# Side-chain swaps in a nanobody against a Stenotrophomonas CdiI protein

The target was a CdiI immunity protein domain-containing protein from Stenotrophomonas.

Target sequence: MIDFDESADVAKTLAWYMSSFFEGCEEGFVADFMVFCWQTLDPGSVAATDLRGDLFDACAGQLRELLQSVEETCGPWSPPAFWKRYIEWADYATLFSIEDQREFAQHDPGYIEPAFSVFAFTGGQEMRAEAMTVLAGCAASSTKRASYVRSVIESRLRVEAFAVRTR

Starting nanobody, numbered sequentially along the chain: EVQLVESGGGLVQPGGSLRLSCAASGFTFSSYGMSWVRQAPGKGLEWIGRILYSGIADYNPSLKSLVTISRDNSKNTLYLQMNSLRAEDTATYYCARNGSRSPFPDYWGQGTTVTVSS

The predicted pose of the binder on its target:
Amino acid sequence: MIDFDESADVAKTLAWYMSSFFEGCEEGFVADFMVFCWQTLDPGSVAATDLRGDLFDACAGQLRELLQSVEETCGPWSPPAFWKRYIEWADYATLFSIEDQREFAQHDPGYIEPAFSVFAFTGGQEMRAEAMTVLAGCAASSTKRASYVRSVIESRLRVEAFAVRTR
Amino acid sequence: EVQLVESGGGLVQPGGSLRLSCAASGFTFSSYGMSWVRQAPGKGLEWIGRILYSGIADYNPSLKSLVTISRDNSKNTLYLQMNSLRAEDTATYYCARNGSRSPFPDYWGQGTTVTVSS
Repeated sequence: MIDFDESADVAKTLAWYMSSFFEGCEEGFVADFMVFCWQTLDPGSVAATDLRGDLFDACAGQLRELLQSVEETCGPWSPPAFWKRYIEWADYATLFSIEDQREFAQHDPGYIEPAFSVFAFTGGQEMRAEAMTVLAGCAASSTKRASYVRSVIESRLRVEAFAVRTR
Repeated sequence: EVQLVESGGGLVQPGGSLRLSCAASGFTFSSYGMSWVRQAPGKGLEWIGRILYSGIADYNPSLKSLVTISRDNSKNTLYLQMNSLRAEDTATYYCARNGSRSPFPDYWGQGTTVTVSS
């Protein structure tokens, strides 16, 4: 587990990921690295933090390489393959239907993380119990992946609570 | 603070067209994706579509032929163009900002009501 994702020291965290990255696929590590690069490139964060251009380019390059390779290196139903489809959907509007997401959530009993997305994007109607289990697991992790997953589930829950947004 | 204010709703005849606007303030508009969502009377929320910070739009397939989402970053304004309106399009229409690199909304406007009546 890497704790650098929350430090705001992008250069140190990127160096750690790159020095620890190896051929083959440690699925959790690869998914964490993908989401770290992806979230570091968030336009709002880049603007607010004045991220150095060389760090931006390094993260963008790493993310591009991972998006191109993870289905082959990790397999088409792996956690990295899920995050490839999710990121492409989120950033480029590439099709990633609820049916596809559901299949990821159900394909491997040991990998229920995709339930966060099914829960959020079916209006809270599907996989609620699974999403709550995933949310509880996010508390034990400091990665950008865990923070992102938590934020989506919490946003769905806030919509359900009908916060007073009209006032 | 983040504020989203919809306008342009009202009464329109079937077959008509309407453009809704959403004025955004309190955040760097050009860095965020934005969404339109609607709620017909007695129904749940229905996602209409979103526009990415890049300008690429992504639509609910059932509404794709009827709506166009656009943005004007110089005016901090999001638009929803609706054409060939039907009674079933009667709803409150909400502007929403998407979360950081998320297709899911995190802030919502108060809504503007569109009534399509023959």

All structures and outcomes here came from computational prediction, and none from an assay.

## 1. S31R

In the binder's CDR1 loop, S31 only grazed target P43. Carrying S31R, the binder was predicted to attach less firmly, and the starting design remained the parent sequence. Arginine did rest against P43, so the added contact perhaps failed to repay the cost of confining a flexible, charged side chain.

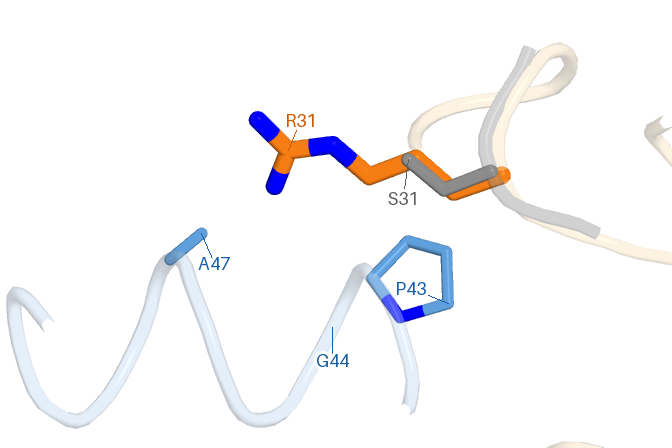
S31R near target P43, G44 and A47, with the old side chain in gray, the new one in orange and target residues in blue. These views use one predicted model apiece and draw its polar contacts as dashes; a bond that most other predictions lack is treated as absent in the text.

## 2. S31R and S102P

This variant repeated S31R beside target P43 and added S102P in CDR3, where serine lay against target Y148. The pair was computed to be strongly unfavorable. Neither new residue could be placed reliably. Since S31R alone had cost less, proline probably added to the damage, perhaps by restricting the loop's backbone.

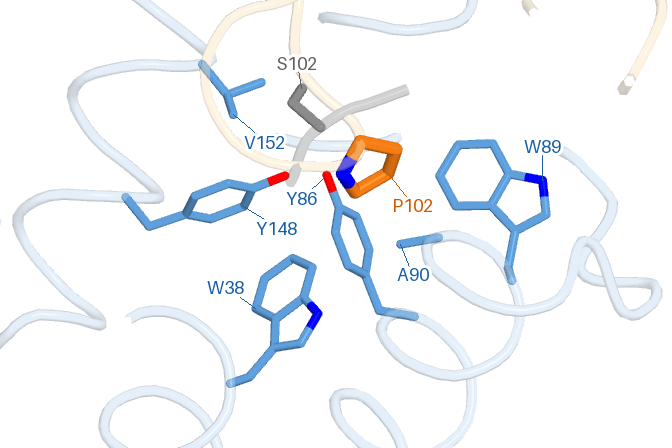
S102P among target W38, Y86, W89 and Y148.

## 3. S100R

Binder S100, in CDR3, formed a hydrogen bond with target D42. S100R left the predicted hold tighter and entered the parent sequence. Arginine lay along target D42 and G44, formed a salt bridge with D42 and hydrogen-bonded to S45. Its reach and positive charge likely suited this acidic spot better than a short hydroxyl side chain did.

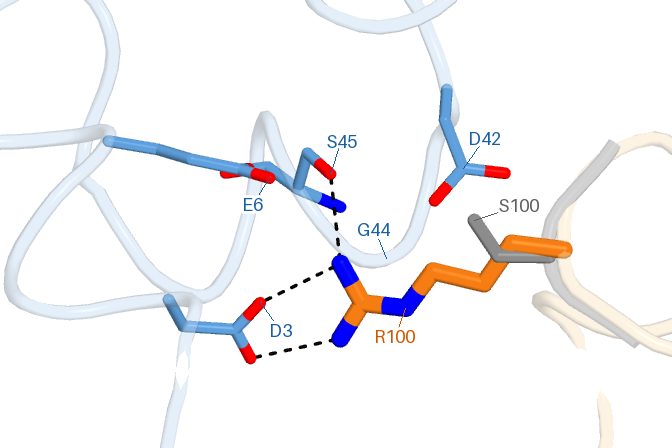
S100R with target D42, G44 and S45.

## 4. R101L

Binder R101 formed a salt bridge with target D91, leaned on W38, L41 and D42, and hydrogen-bonded to the W38 backbone, while its own backbone bonded to target Y148. With R101L, the binder was expected to attach far less firmly. Leucine had no dependable placement, and its inability to supply charge or side-chain hydrogen bonds was the likely cause of the loss.

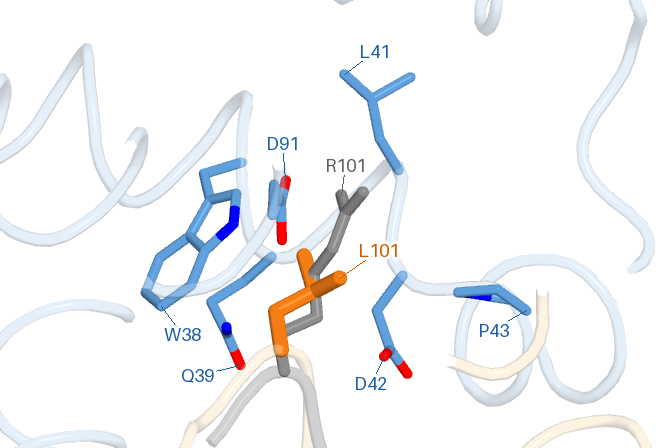
R101L with target W38, L41, D42 and D91.

## 5. S102D

S102D put an acid in place of the binder serine that rested on target Y148. The prediction was strongly unfavorable. Aspartate still touched Y148, and hydrogen bonds appeared from binder Q39 to target T166 and from the binder's P105 backbone to target S155. These contacts did not explain the loss, although partly burying a charge may have been costly.

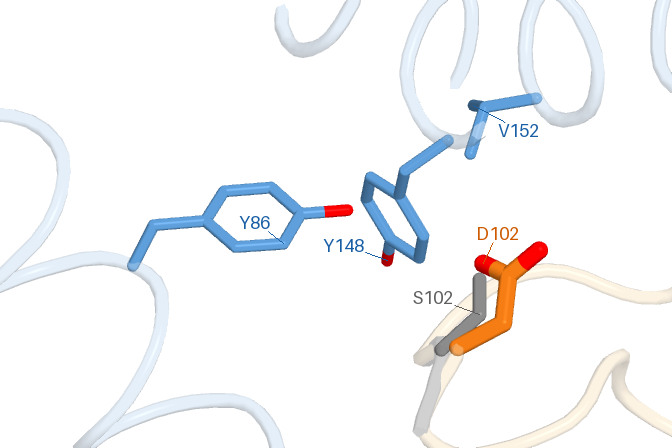
S102D beside target Y86, Y148 and V152.

## 6. P103L and F104Y

In CDR3, P103 sat against target W89, and F104 nestled among target Y86, W89, A120, F121 and V152. Together, P103L and F104Y left the modelled hold far looser. Both new residues had uncertain positions. Losing proline's rigidity or pushing a hydroxyl into a largely nonpolar pocket could each have been responsible.

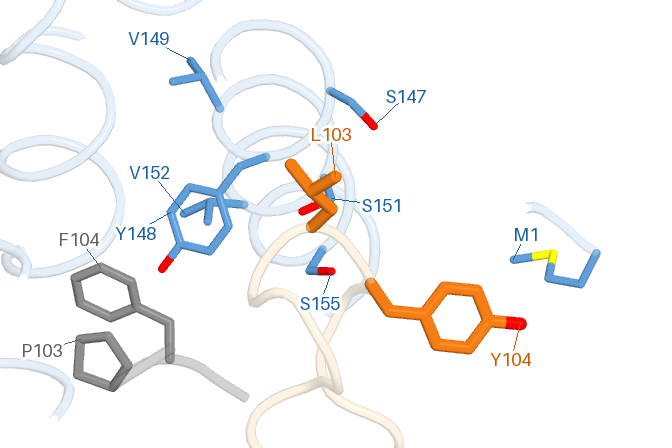
P103L and F104Y laid onto the parent's pose, near target Y148, S151, V152 and S155.

## 7. F104L

F104L changed only the binder phenylalanine lodged among target Y86, W89, A120, F121 and V152. This variant was predicted to attach far less firmly. Leucine kept target F121 and V152 and reached S155 and R156, but lost Y86, W89 and A120. New contacts from binder Q39, L45 and P103 to target T166, F162 and F121, respectively, did not compensate. The pocket appeared to need a broad aromatic ring.

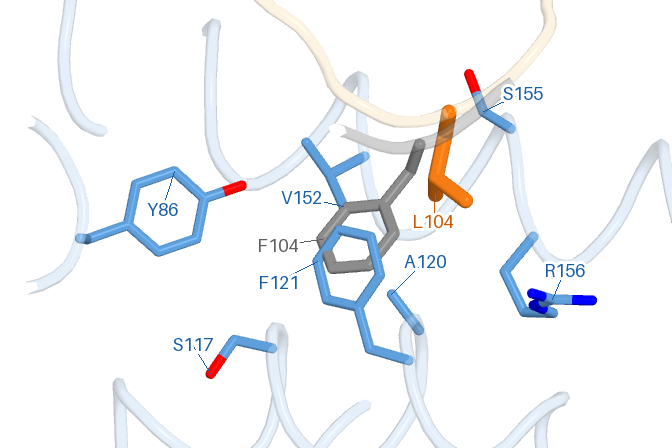
F104L among target Y86, A120, F121, V152 and S155.

## 8. Y53F and D106Y

Binder Y53, in CDR2, leaned on target P43, while D106 in CDR3 only skimmed target S155 and R158. Combining Y53F and D106Y had essentially no predicted effect, and neither swap was kept. F53 made no lasting contact, whereas Y106 lay against target S151, V152 and S155 and hydrogen-bonded to S151 and the V152 backbone. A loss and a gain may have cancelled, or both swaps may have mattered little.

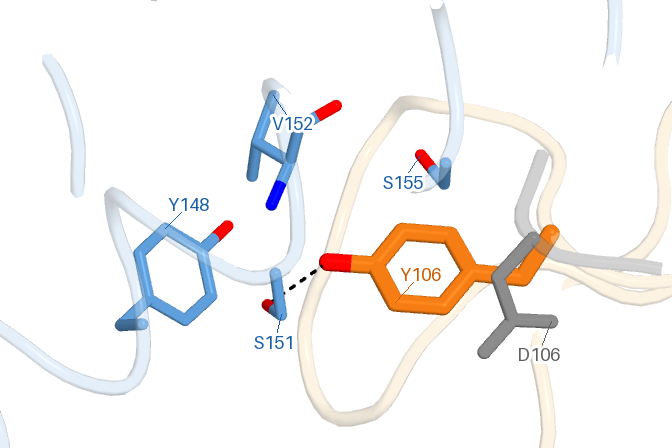
D106Y beside target S151, V152 and S155.

## 9. D58E and R101K

In CDR2, D58 touched target A93, while binder R101 paired with target D91 and contacted W38, L41, D42 and Y148. D58E and R101K left the computed hold tighter, and both joined the parent sequence.

E58 gained a hydrogen bond to target W89. K101 kept the D91 salt bridge and the backbone bond to Y148 and fitted against W38, D42 and D91, although the bond to the W38 backbone disappeared, as did that between binder R100 and target S45. Glutamate's longer reach or lysine's fit may have helped, but neither swap was tested alone.

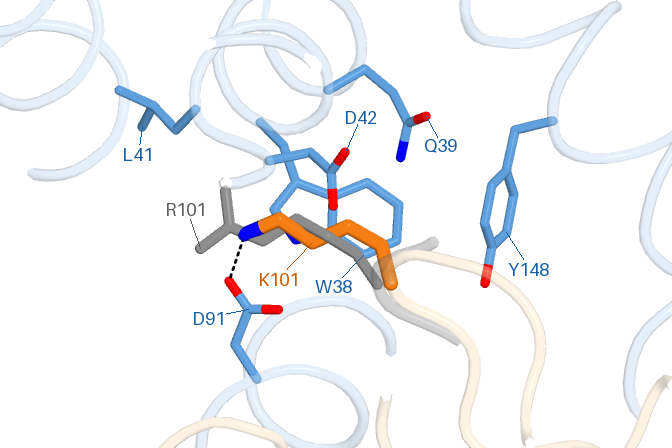
R101K with target W38, D42, D91 and Y148.

## 10. K101L

K101L removed the binder lysine that paired with target D91 and rested on W38 and D42. With leucine there, the binder was expected to attach far less firmly. No reliable position emerged for the new residue. As with R101L, a hydrocarbon side chain seemed a poor substitute for a cation between target D42 and D91.

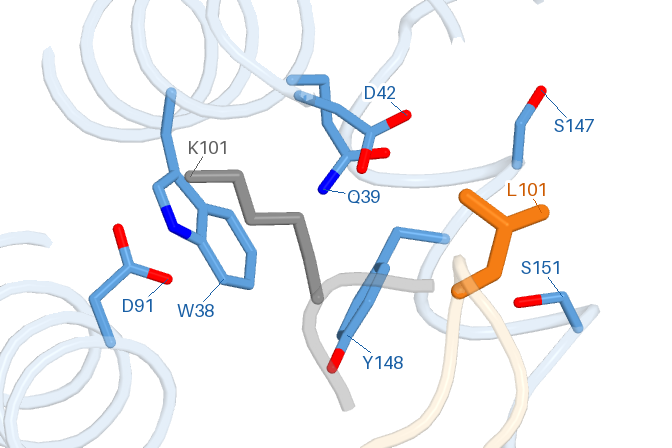
K101L laid onto the parent's pose, near target W38, D42 and D91.

## 11. R50V

Binder R50, in CDR2, hydrogen-bonded to the backbone of target W89 and A90. R50V was modelled as strongly unfavorable. Valine's placement was uncertain, but a short, nonpolar side chain could not have made those bonds, which probably helped anchor the binder.

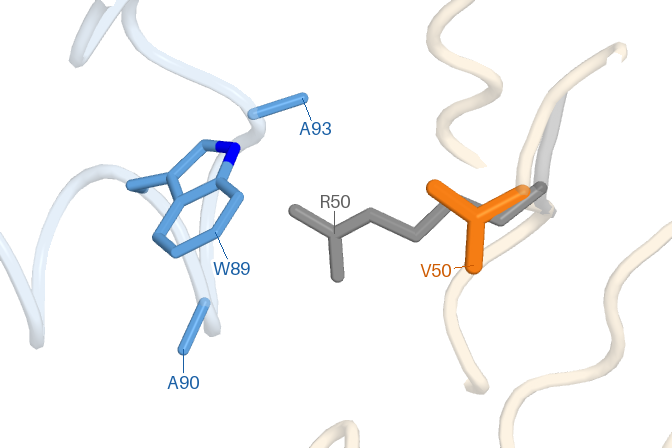
R50V laid onto the parent's pose, near target W89, A90 and A93.

## 12. S31Q and Y53K

Binder S31 brushed target P43 and G44, and binder Y53 rested on P43. S31Q with Y53K left the predicted hold looser. Q31 found no stable partner, and K53 scarcely reached P43. Elsewhere, binder W47 met target F121, while binder K101 lost its close packing with target D91. Removing the aromatic ring from P43 was a plausible cause, though the two swaps were not separated.

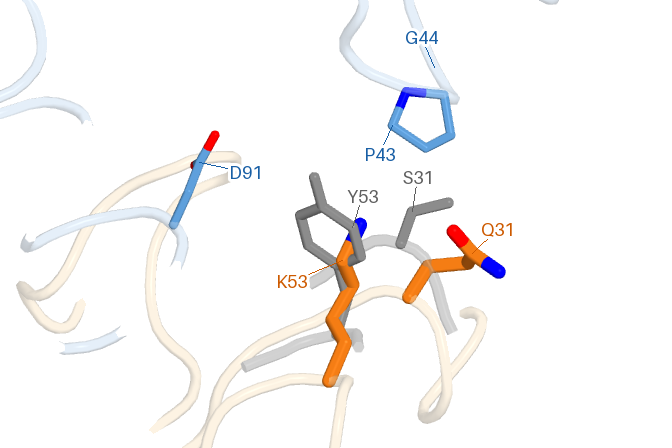
S31Q and Y53K with target P43, G44 and D91.

## 13. K101A

K101A cut back the binder side chain that bridged to target D91 and touched W38 and D42. Carrying it, the binder was predicted to attach far less firmly. Alanine still touched W38 and D42, its backbone bonded to target D42 and Y148, and binder S102 and P103 gained contacts with target Y148 and A90, respectively. With so much retained, the missing salt bridge was the likeliest explanation.

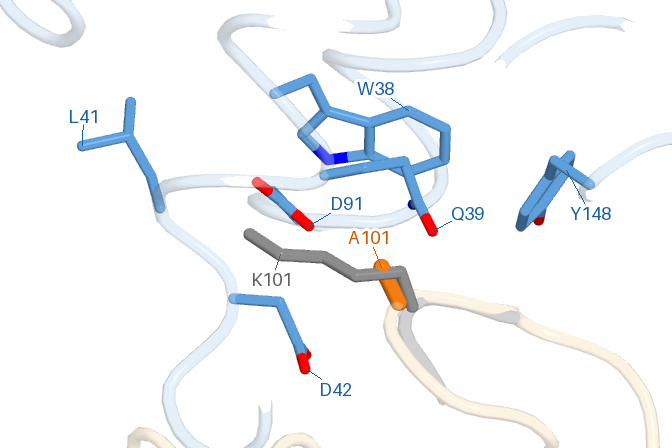
K101A with target W38, D42, D91 and Y148.

## 14. P103F

In the parent sequence, P103 fitted against target Y86 and W89. The computed effect of P103F was strongly unfavorable. Phenylalanine could not be positioned with confidence. Despite the aromatic neighbors, it may have been too bulky, or the loop may have depended on proline for its shape.

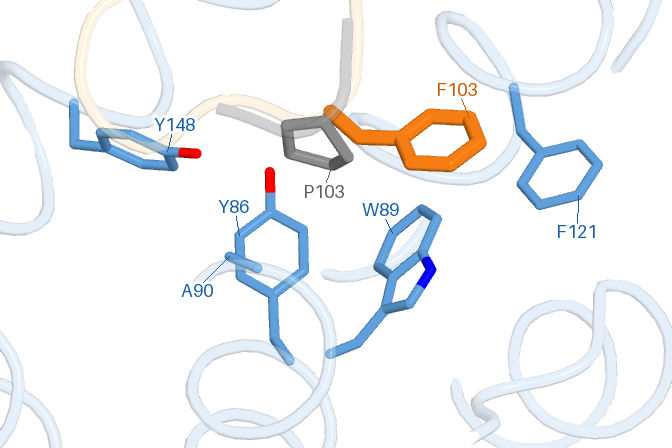
P103F laid onto the parent's pose, near target Y86, W89 and F121.

## 15. P105F

Binder P105, in CDR3, made only glancing contact with target S155 and V159. P105F left the modelled hold far looser. The new residue's position was unresolved, and the old contacts seemed too slight to explain the loss. Proline may instead have shaped the turn that presented binder F104 to its pocket.

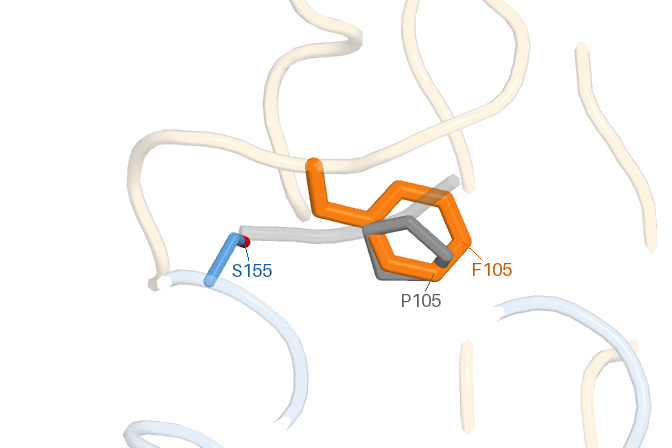
P105F beside target S155.

## 16. S31Y

S31Y replaced the CDR1 serine that lightly touched target P43 and G44. With tyrosine there, the binder was predicted to attach more firmly, and this variant became the parent sequence. Y31 settled against both residues. Arginine had also reached P43 but fared worse than serine, suggesting that the benefit lay in a flat, uncharged ring covering the proline and glycine.

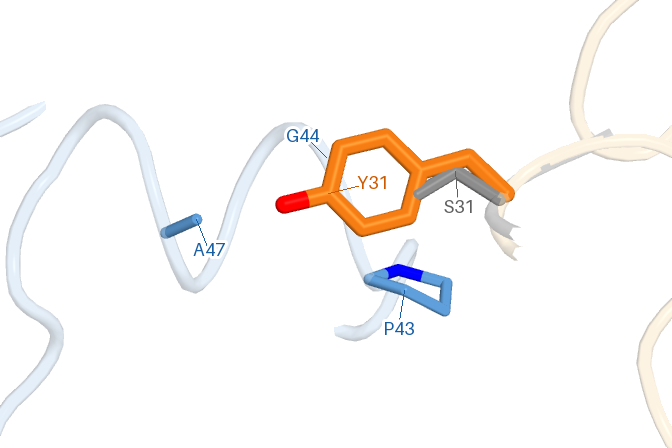
S31Y near target P43, G44 and A47.

## 17. K101H and P103T

This variant combined K101H, at the binder's salt bridge to target D91, with P103T, at its contact with target W89. The pair was predicted to be strongly unfavorable. Neither residue took a well-defined position. A mostly neutral histidine would likely have weakened the charge pairing, and threonine may have relaxed the loop, but their shares of the loss remained unknown.

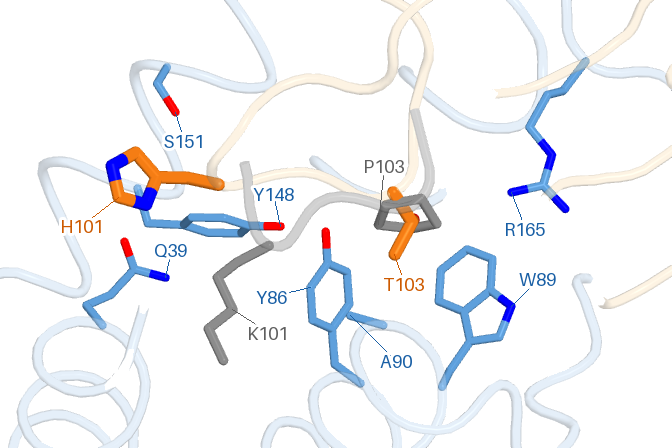
K101H and P103T laid onto the parent's pose, near target Y86, W89 and Y148.

## What the target favored in a binder

The best design carried S31Y, D58E, S100R and R101K. It was predicted to bind far better than the starting nanobody, and its interface was modelled with confidence.

Final sequence: EVQLVESGGGLVQPGGSLRLSCAASGFTFSYYGMSWVRQAPGKGLEWIGRILYSGIAEYNPSLKSLVTISRDNSKNTLYLQMNSLRAEDTATYYCARNGRKSPFPDYWGQGTTVTVSS

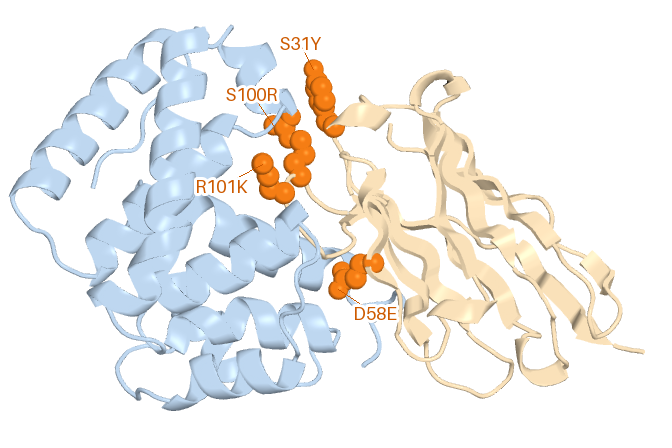
The final complex, with the target in pale blue, the binder in pale orange and side chains that differ from the start as orange spheres.

The predictions favored a CDR3 that joined positive charge to a closely fitted nonpolar segment. Arginine at binder position 100 paired with target D42, and lysine or arginine at 101 paired with target D91. Phenylalanine at 104 filled the pocket lined by target Y86, W89, S117, A120, F121 and V152, flanked by binder prolines 103 and 105, which probably set the loop's shape. Serine was preferred at 102.

Around this core, the predictions favored binder R50 for hydrogen bonds to the backbone of target W89 and A90, and tyrosine at 31 against target P43 and G44. Binder Y53 on target P43 and binder E58 bonded to target W89 also belonged to the best design, though those positions were varied only in pairs of swaps.

The predictions argued against an uncharged residue at binder position 101, aspartate or probably proline at 102, phenylalanine in place of either flanking proline, leucine at 104, valine at 50 and arginine at 31. Extra contacts elsewhere did not make up for swaps that removed the salt bridge at 101 or the aromatic ring at 104.